The target is a CheY chemotaxis protein, or CheY-like receiver (REC) domain, from Chitinophagaceae.

Target sequence: MQQDNPILVLDDDEDDLQMIREAGEVLQISNHFVFFKNGAELKTYLHESPVSPFLILCDVNMAKSSGFEVRKMLMEDESVRYKSVPFIFWSNHASEKQIQHAYDLPAQGFFFKSPNFQSLCATLSTIVAYWKHSQHPKKL

Starting nanobody sequence: QLQLVESGGGLVQAGGSMRLSCAASGTIKHLVMGWHRQAPGKQRELVAKIRYRRTDYDDSVKGRFTISRDNTKNTVYLQMNSLKVEDTAVYYCAAASYYSPDWKYWGQGTQVTVSS

Modelled complex:
Amino acid sequence: MQQDNPILVLDDDEDDLQMIREAGEVLQISNHFVFFKNGAELKTYLHESPVSPFLILCDVNMAKSSGFEVRKMLMEDESVRYKSVPFIFWSNHASEKQIQHAYDLPAQGFFFKSPNFQSLCATLSTIVAYWKHSQHPKKL
Amino acid sequence: QLQLVESGGGLVQAGGSMRLSCAASGTIKHLVMGWHRQAPGKQRELVAKIRYRRTDYDDSVKGRFTISRDNTKNTVYLQMNSLKVEDTAVYYCAAASYYSPDWKYWGQGTQVTVSS
């Protein structure tokens, strides 16, 4: 397993991406973060990258395509690589039905965006620590 | 407790410019900062807010007012150009958590008076 492989982040809000960048720096997460503003850019990266991502964080509520639509597109496209990589939703809001739907796509996690920076850091730390301690799909 | 102190208010002629400053007692880097105003006999209203770089303005001030921040000095600014008599109000600096709509911290306000 490559514990320092990239963490990919998809969110169409540049300020949300900056918040995650700052959190990664404060937490001293060793993984390189790669940021995307749309699903097409993420798909291209997955096609071209010679290394598997460590995990993918994806916003749900985006202007052109929801995170759910992006995840479905990635899973249904036979040319897309690294489908076993943990795919985790990170959203401001979701109904119980939306959360259930996310896990059916599938997803390997669903978290709400925290109300303040300290809580955001705690959530990001939890996600990263879980997968670093886990039997990560690429480890096998 | 974050404390906010406004400065820079005063008397200005219509068509003039003025810059308000808001000094914070602690880090504001990860907060949403905003300027509100309250004109005589009216309710307090949001004038401008800023996250990292994204800004939002009330329609009445778009193109005339600019909100900015200096996170190294923990200071927020409101540059007010082409001032109008209807901009006369007490201006308040406020802060909120990044993903919360609630303005939790408020300054005491600074008076801006625009004379014709």

Every structure here is predicted, and every statement about binding is inferred from those models, not measured.

The first round makes Y99W in the binder's CDR3 (numbering runs sequentially along each chain), and the mutation is predicted to strengthen binding. Tyr99 hydrogen-bonds to the target's Asp16, lies against Asp16, Lys113, Ser114 and Pro115, and pairs backbone to backbone with Pro115. Tryptophan keeps all of this and also reaches the target's Met19, Trp90 and Leu120, while binder His30 gains contact with Met19. The larger ring probably fills a hydrophobic patch more completely. Trp99 is carried forward.

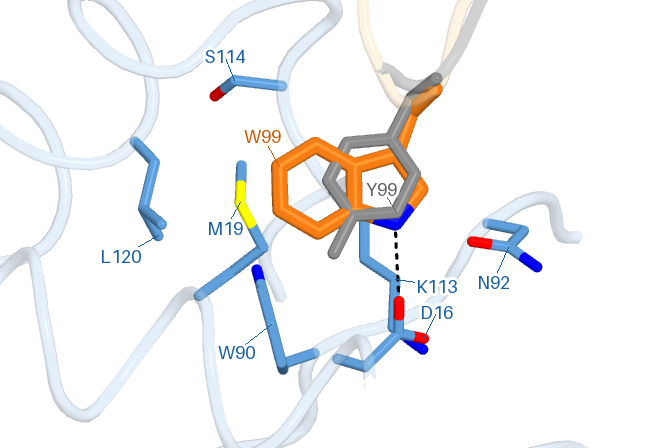
Y99W, with the old side chain in gray, the new one in orange, and target residues including Asp16, Met19, Trp90 and Leu120 in blue. Here and below, any dashes link polar atoms that lie close in one sampled model; a bond that most other predictions lack is treated as absent in the text.

Next comes R51Y in CDR2, which is predicted to be severely damaging. Arg51 forms salt bridges with the target's Asp13, Asp15 and Asp16. The tyrosine variant cannot be placed on the target with confidence, so its contacts are unknown, but a neutral ring is presumably a poor partner for this acidic cluster.

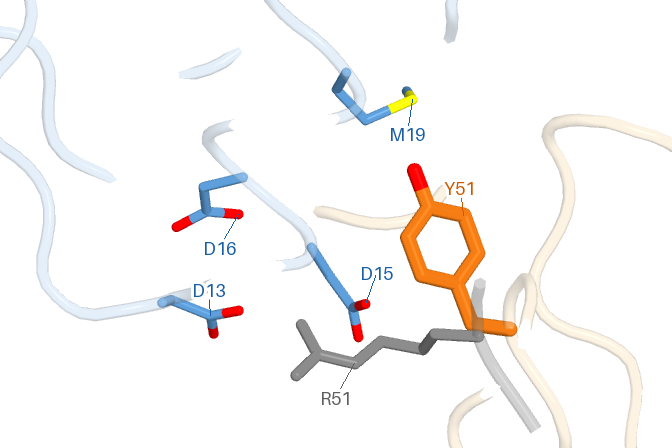
R51Y beside the target's Asp13, Asp15, Asp16 and Met19.

R54N, further along CDR2, is predicted to be tolerated, with no clear gain. In the best design so far, Arg54 makes only a backbone hydrogen bond to the target's Asp15. Asparagine preserves it and adds hydrogen bonding and packing with the same aspartate, which seem to count for little. Arg54 stays.

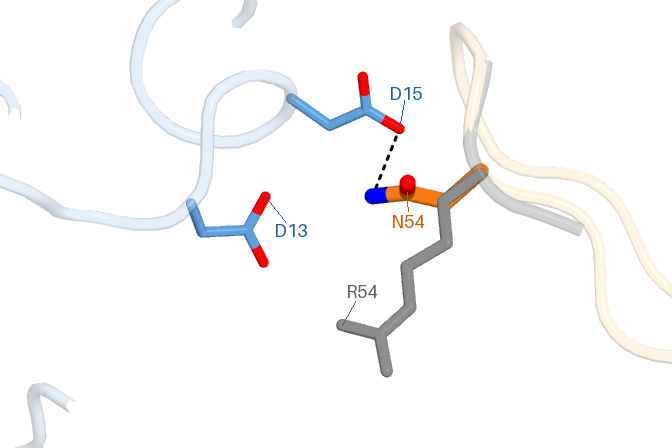
R54N with the target's Asp13 and Asp15.

With Y52L, also in CDR2, the nanobody is predicted to bind more tightly. Tyr52 rests along the target helix at Asp15, Gln18, Met19 and Glu22, and hydrogen-bonds to Glu22. Leucine gives up Glu22 but keeps the other packing and a backbone hydrogen bond to Asp15. Binder Lys29 also loses its salt bridge to Glu22. These losses do not explain the gain, though a compact aliphatic side chain may sit more comfortably against the helix. Leu52 joins Trp99 in the best design so far.

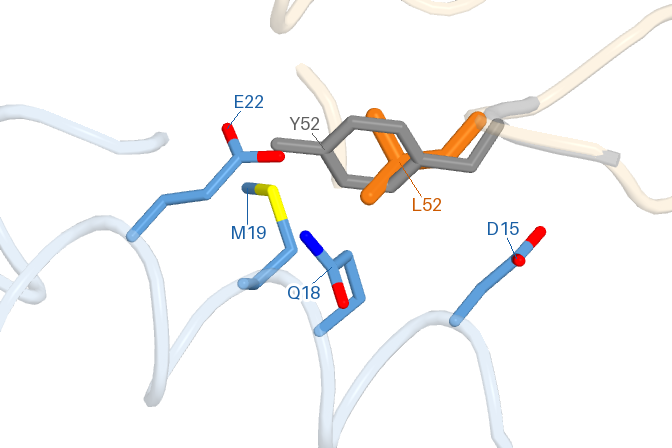
Y52L against the target's Asp15, Gln18, Met19 and Glu22.

Round five tries R54K, and predicted binding stays about the same. Lysine retains the backbone hydrogen bond to the target's Asp15, leans on that residue and adds a salt bridge to Asp13. A surface ion pair often yields little, because both charges are already well served by water, and that may apply here. The mutation is not kept.

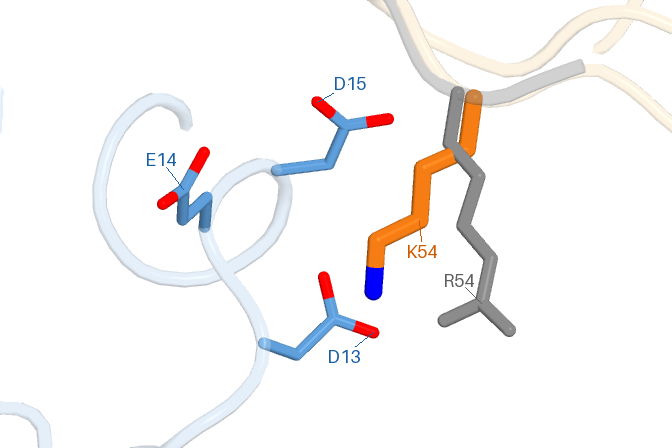
R54K near the target's Asp13, Glu14 and Asp15.

K29R in CDR1 and Y98F in CDR3 come together, and the pair is predicted to be tolerated without benefit. Lys29 only grazes the target's Glu22, whereas arginine forms a salt bridge with it. Phenylalanine loses Tyr98's hydrogen bond to the target's Asp16 but stays against Met19, adding contact with Asp15 and a backbone pairing with Pro115. Binder Arg51 also settles against Asp15. The mutations could each be neutral or could cancel out, and neither is carried forward.

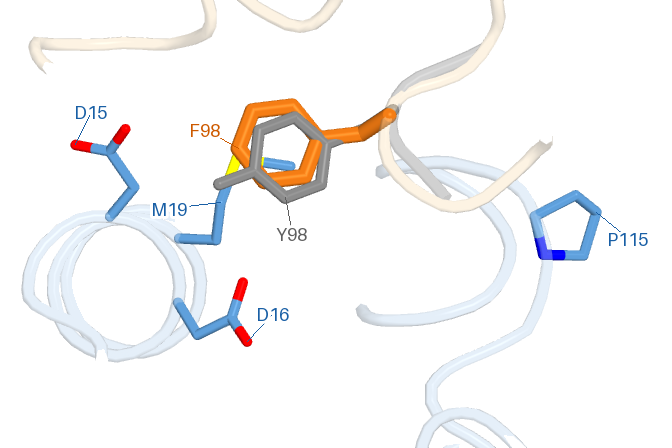
Y98F among the target's Asp15, Asp16, Met19 and Pro115.

Combining R54K with Y98E is predicted to weaken binding greatly. No reliable pose emerges to show what becomes of Arg54's bond to the target's Asp15, or of Tyr98's contacts with its Asp16 and Met19. Since R54K alone changes little, suspicion falls on Glu98, which removes an aromatic ring and would put a negative charge near the target's aspartates.

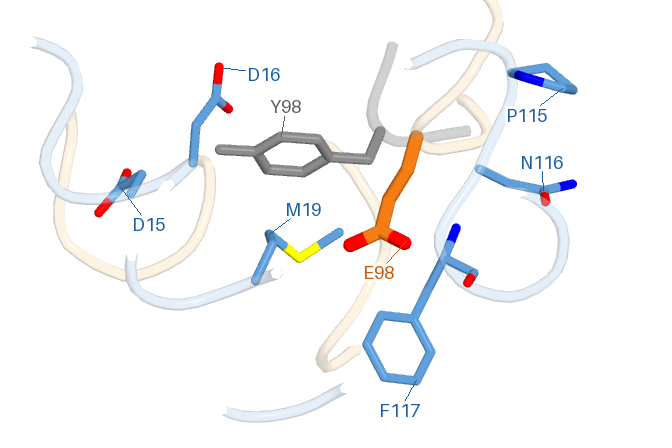
Y98E laid onto the earlier design's pose, with target residues including Asp15, Asp16, Met19 and Pro115.

The L52W variant is predicted to bind more weakly. Like leucine, tryptophan touches the target's Asp15, Gln18 and Met19 and makes the backbone hydrogen bond to Asp15. Contacts even appear elsewhere: binder Arg51 and Tyr98 gain interactions with the target's Asp15, and binder Ser97 meets its Asn116. None of this accounts for the decline, although the bulky ring may be awkward to accommodate. Leu52 remains.

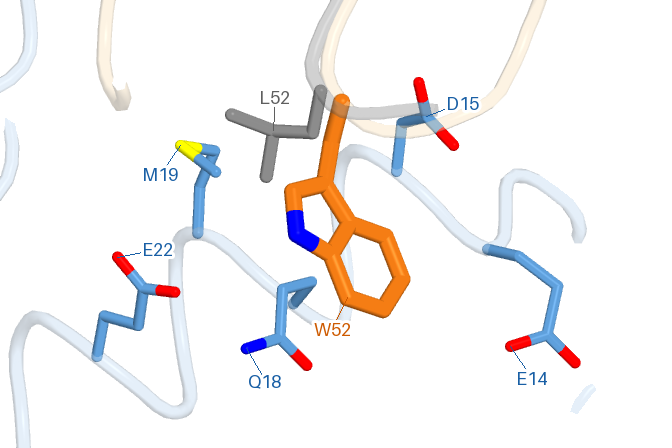
L52W alongside the target's Glu14, Asp15, Gln18, Met19 and Glu22.

Round nine pairs K29N with Y98M and is predicted to be highly damaging. Beforehand, Lys29 hardly reaches the target's Glu22, while Tyr98 engages its Asp16 and Met19. Afterwards, the complex is too uncertain to read. Losing the ring at position 98 is the likelier cause, but neither mutation is tested alone.

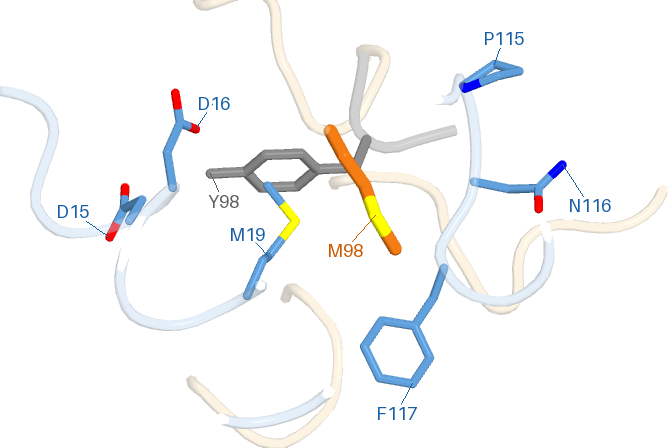
Y98M with target residues including Asp15, Asp16, Met19 and Phe117.

R54Q leaves predicted binding essentially unchanged. Glutamine keeps arginine's backbone hydrogen bond to the target's Asp15 and adds some packing there, while binder Trp99 loses touch with the target's Trp90. Arginine, asparagine, lysine and glutamine all fare alike, which suggests that the shared backbone contact matters more than the side chain. The design keeps Arg54.

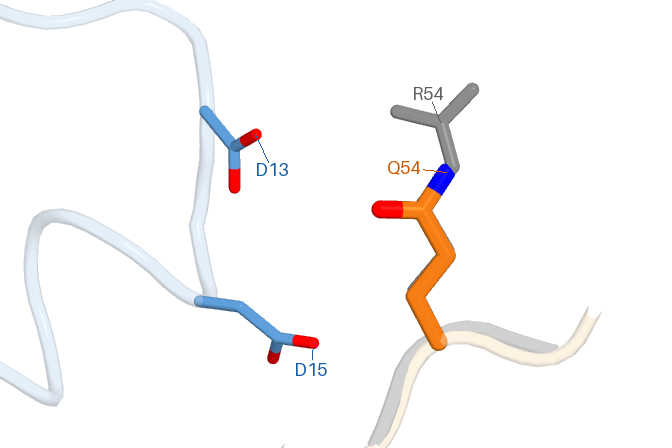
R54Q next to the target's Asp13 and Asp15.

At the neighboring CDR2 position, R53K is predicted to be tolerated. Arg53 has both a backbone hydrogen bond and a salt bridge to the target's Asp15. Lysine keeps only the former, and binder Arg51 gains packing against that aspartate. This salt bridge therefore looks dispensable, but with nothing gained overall, Arg53 stays.

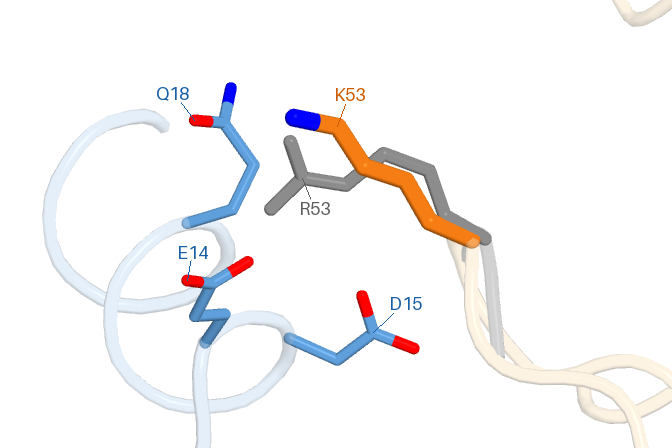
R53K with the target's Glu14, Asp15 and Gln18.

In CDR1, H30V is predicted to weaken binding sharply. His30 lies against the target's Met19 and Phe117 and hydrogen-bonds to its Glu22. The valine variant has no trustworthy pose. A short, branched side chain cannot supply that hydrogen bond and probably cannot span the same hydrophobic surface, so histidine is retained.

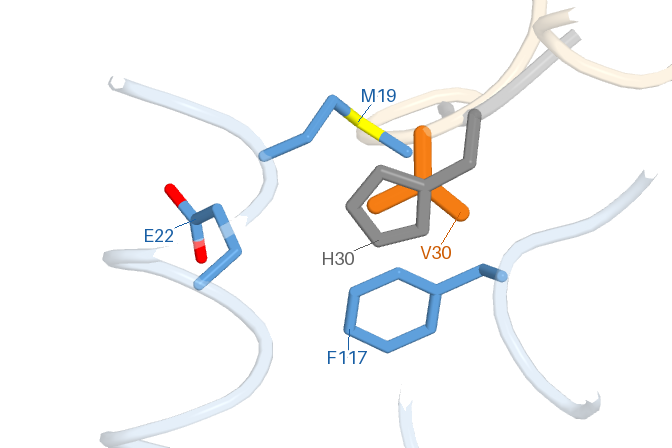
H30V facing the target's Met19, Glu22 and Phe117.

Round thirteen combines K29R with S97E in CDR3, and the pair is predicted to be advantageous. Arginine turns Lys29's glancing contact with the target's Glu22 into a salt bridge. Ser97 only brushes the target's Pro115 and Asn116, whereas the longer glutamate rests against Asn116. Binder Arg51 also picks up contact with the target's Asp15. Neither mutation is tried alone, so the credit belongs to the pair, and both enter the best design so far.

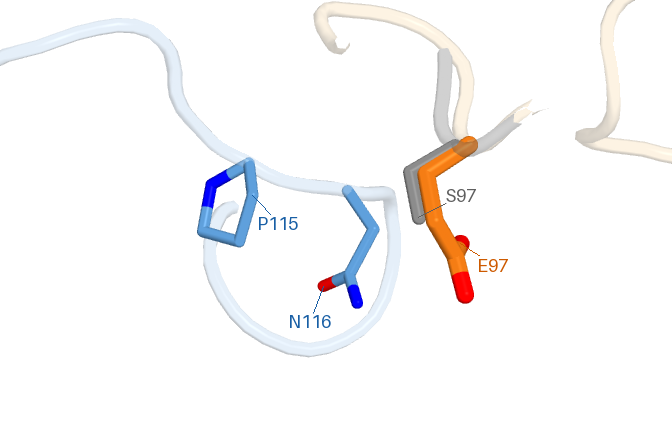
S97E beside the target's Pro115 and Asn116.

R51K is predicted to weaken binding. In the best design so far, Arg51 bridges to the target's Asp13 and Asp16 while touching Asp15. Lysine holds on to Asp13 and Asp15 but loses Asp16. Positive charge alone seems insufficient: arginine's broad guanidinium group can engage neighboring carboxylates more readily than lysine's small amino group.

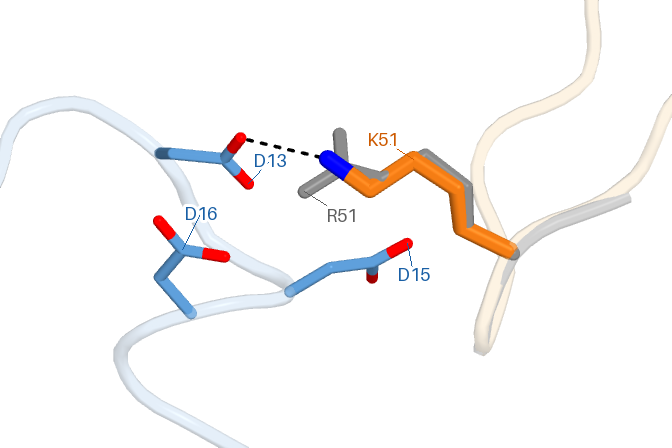
R51K among the target's Asp13, Asp15 and Asp16.

With Y98D, the nanobody is predicted to bind far more weakly. Tyr98 hydrogen-bonds to the target's Asp16 and covers its Met19, and the aspartate variant yields no dependable model of the complex. As with glutamate here, lost packing and repulsion from the target's acidic residues are plausible reasons.

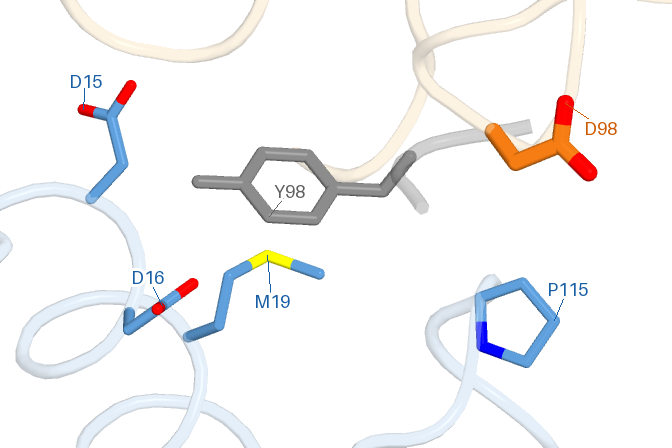
Y98D near the target's Asp15, Asp16, Met19 and Pro115.

Together, L52Y and R53K are predicted to be damaging. Tyrosine keeps leucine's contacts and adds a hydrogen bond to the target's Glu22. Lysine preserves position 53's backbone bond to the target's Asp15, which binder Tyr98 now touches too. The contacts offer no clear reason for the drop. Earlier rounds found R53K neutral and favored leucine over tyrosine, so position 52 is probably responsible. The pair is set aside.

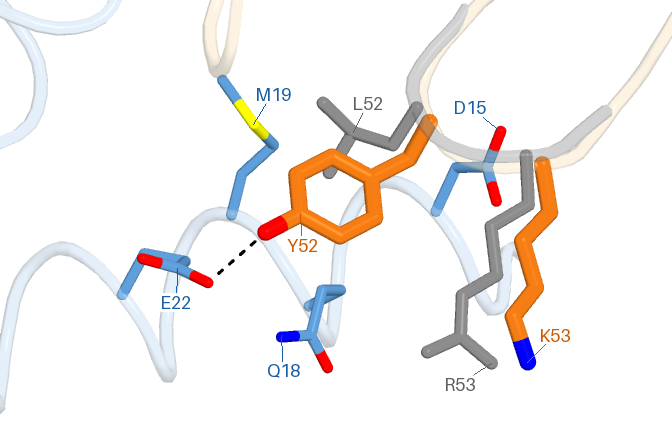
L52Y and R53K with the target's Asp15, Gln18, Met19 and Glu22.

R51H is predicted to weaken binding drastically. Arg51's salt bridges to the target's Asp13 and Asp16 have no visible replacement, since the variant cannot be confidently positioned. Histidine is shorter and mostly uncharged at neutral pH, so it likely shares tyrosine's inability to satisfy the acidic cluster.

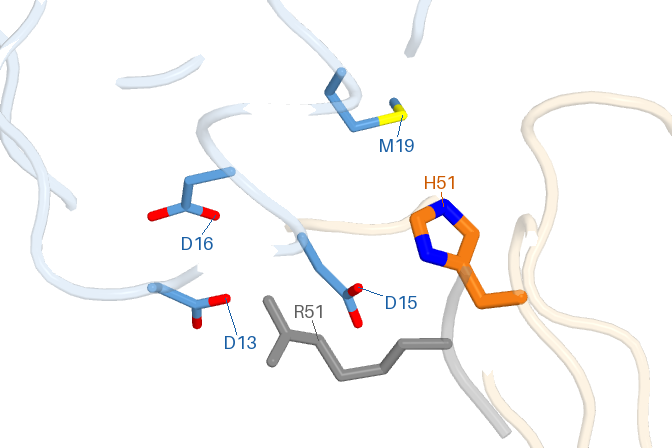
R51H beside the target's Asp13, Asp15, Asp16 and Met19.

The best design overall carries K29R, Y52L, S97E and Y99W. It is predicted to bind far more tightly than the starting nanobody, with a confidently modelled interface.

Final sequence: QLQLVESGGGLVQAGGSMRLSCAASGTIRHLVMGWHRQAPGKQRELVAKIRLRRTDYDDSVKGRFTISRDNTKNTVYLQMNSLKVEDTAVYYCAAAEYWSPDWKYWGQGTQVTVSS

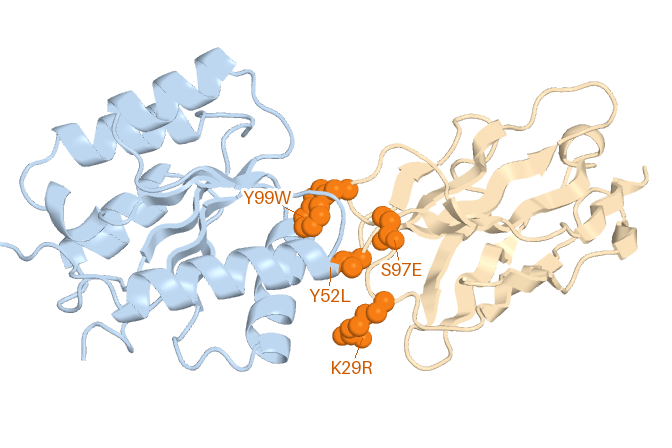
The whole final complex, with the target in pale blue, the binder in pale orange and the side chains that differ from the start as orange spheres.

Against this target, the predictions favor a binder that serves both the acidic cluster of Asp13, Asp15 and Asp16 and the hydrophobic surface around Met19. Binder position 51 calls for arginine, with lysine a poorer substitute. Position 99 does better with tryptophan than tyrosine, reaching the target's Trp90 and Leu120 while pairing with the backbone of Pro115. Histidine suits position 30, where it combines packing with a hydrogen bond, and position 98 appears to need an aromatic ring, either tyrosine or perhaps phenylalanine. Leucine is preferred at 52, and Arg29 and Glu97 are favored as a pair. Positions 53 and 54 seem to work through backbone hydrogen bonds and accept the polar substitutions tried.

The predictions argue against tyrosine or histidine at binder position 51, valine at 30, large aromatics at 52, and acidic residues, or probably methionine, at 98. They also caution against adding contacts for their own sake, since several variants gain a hydrogen bond or salt bridge with no improvement in predicted binding.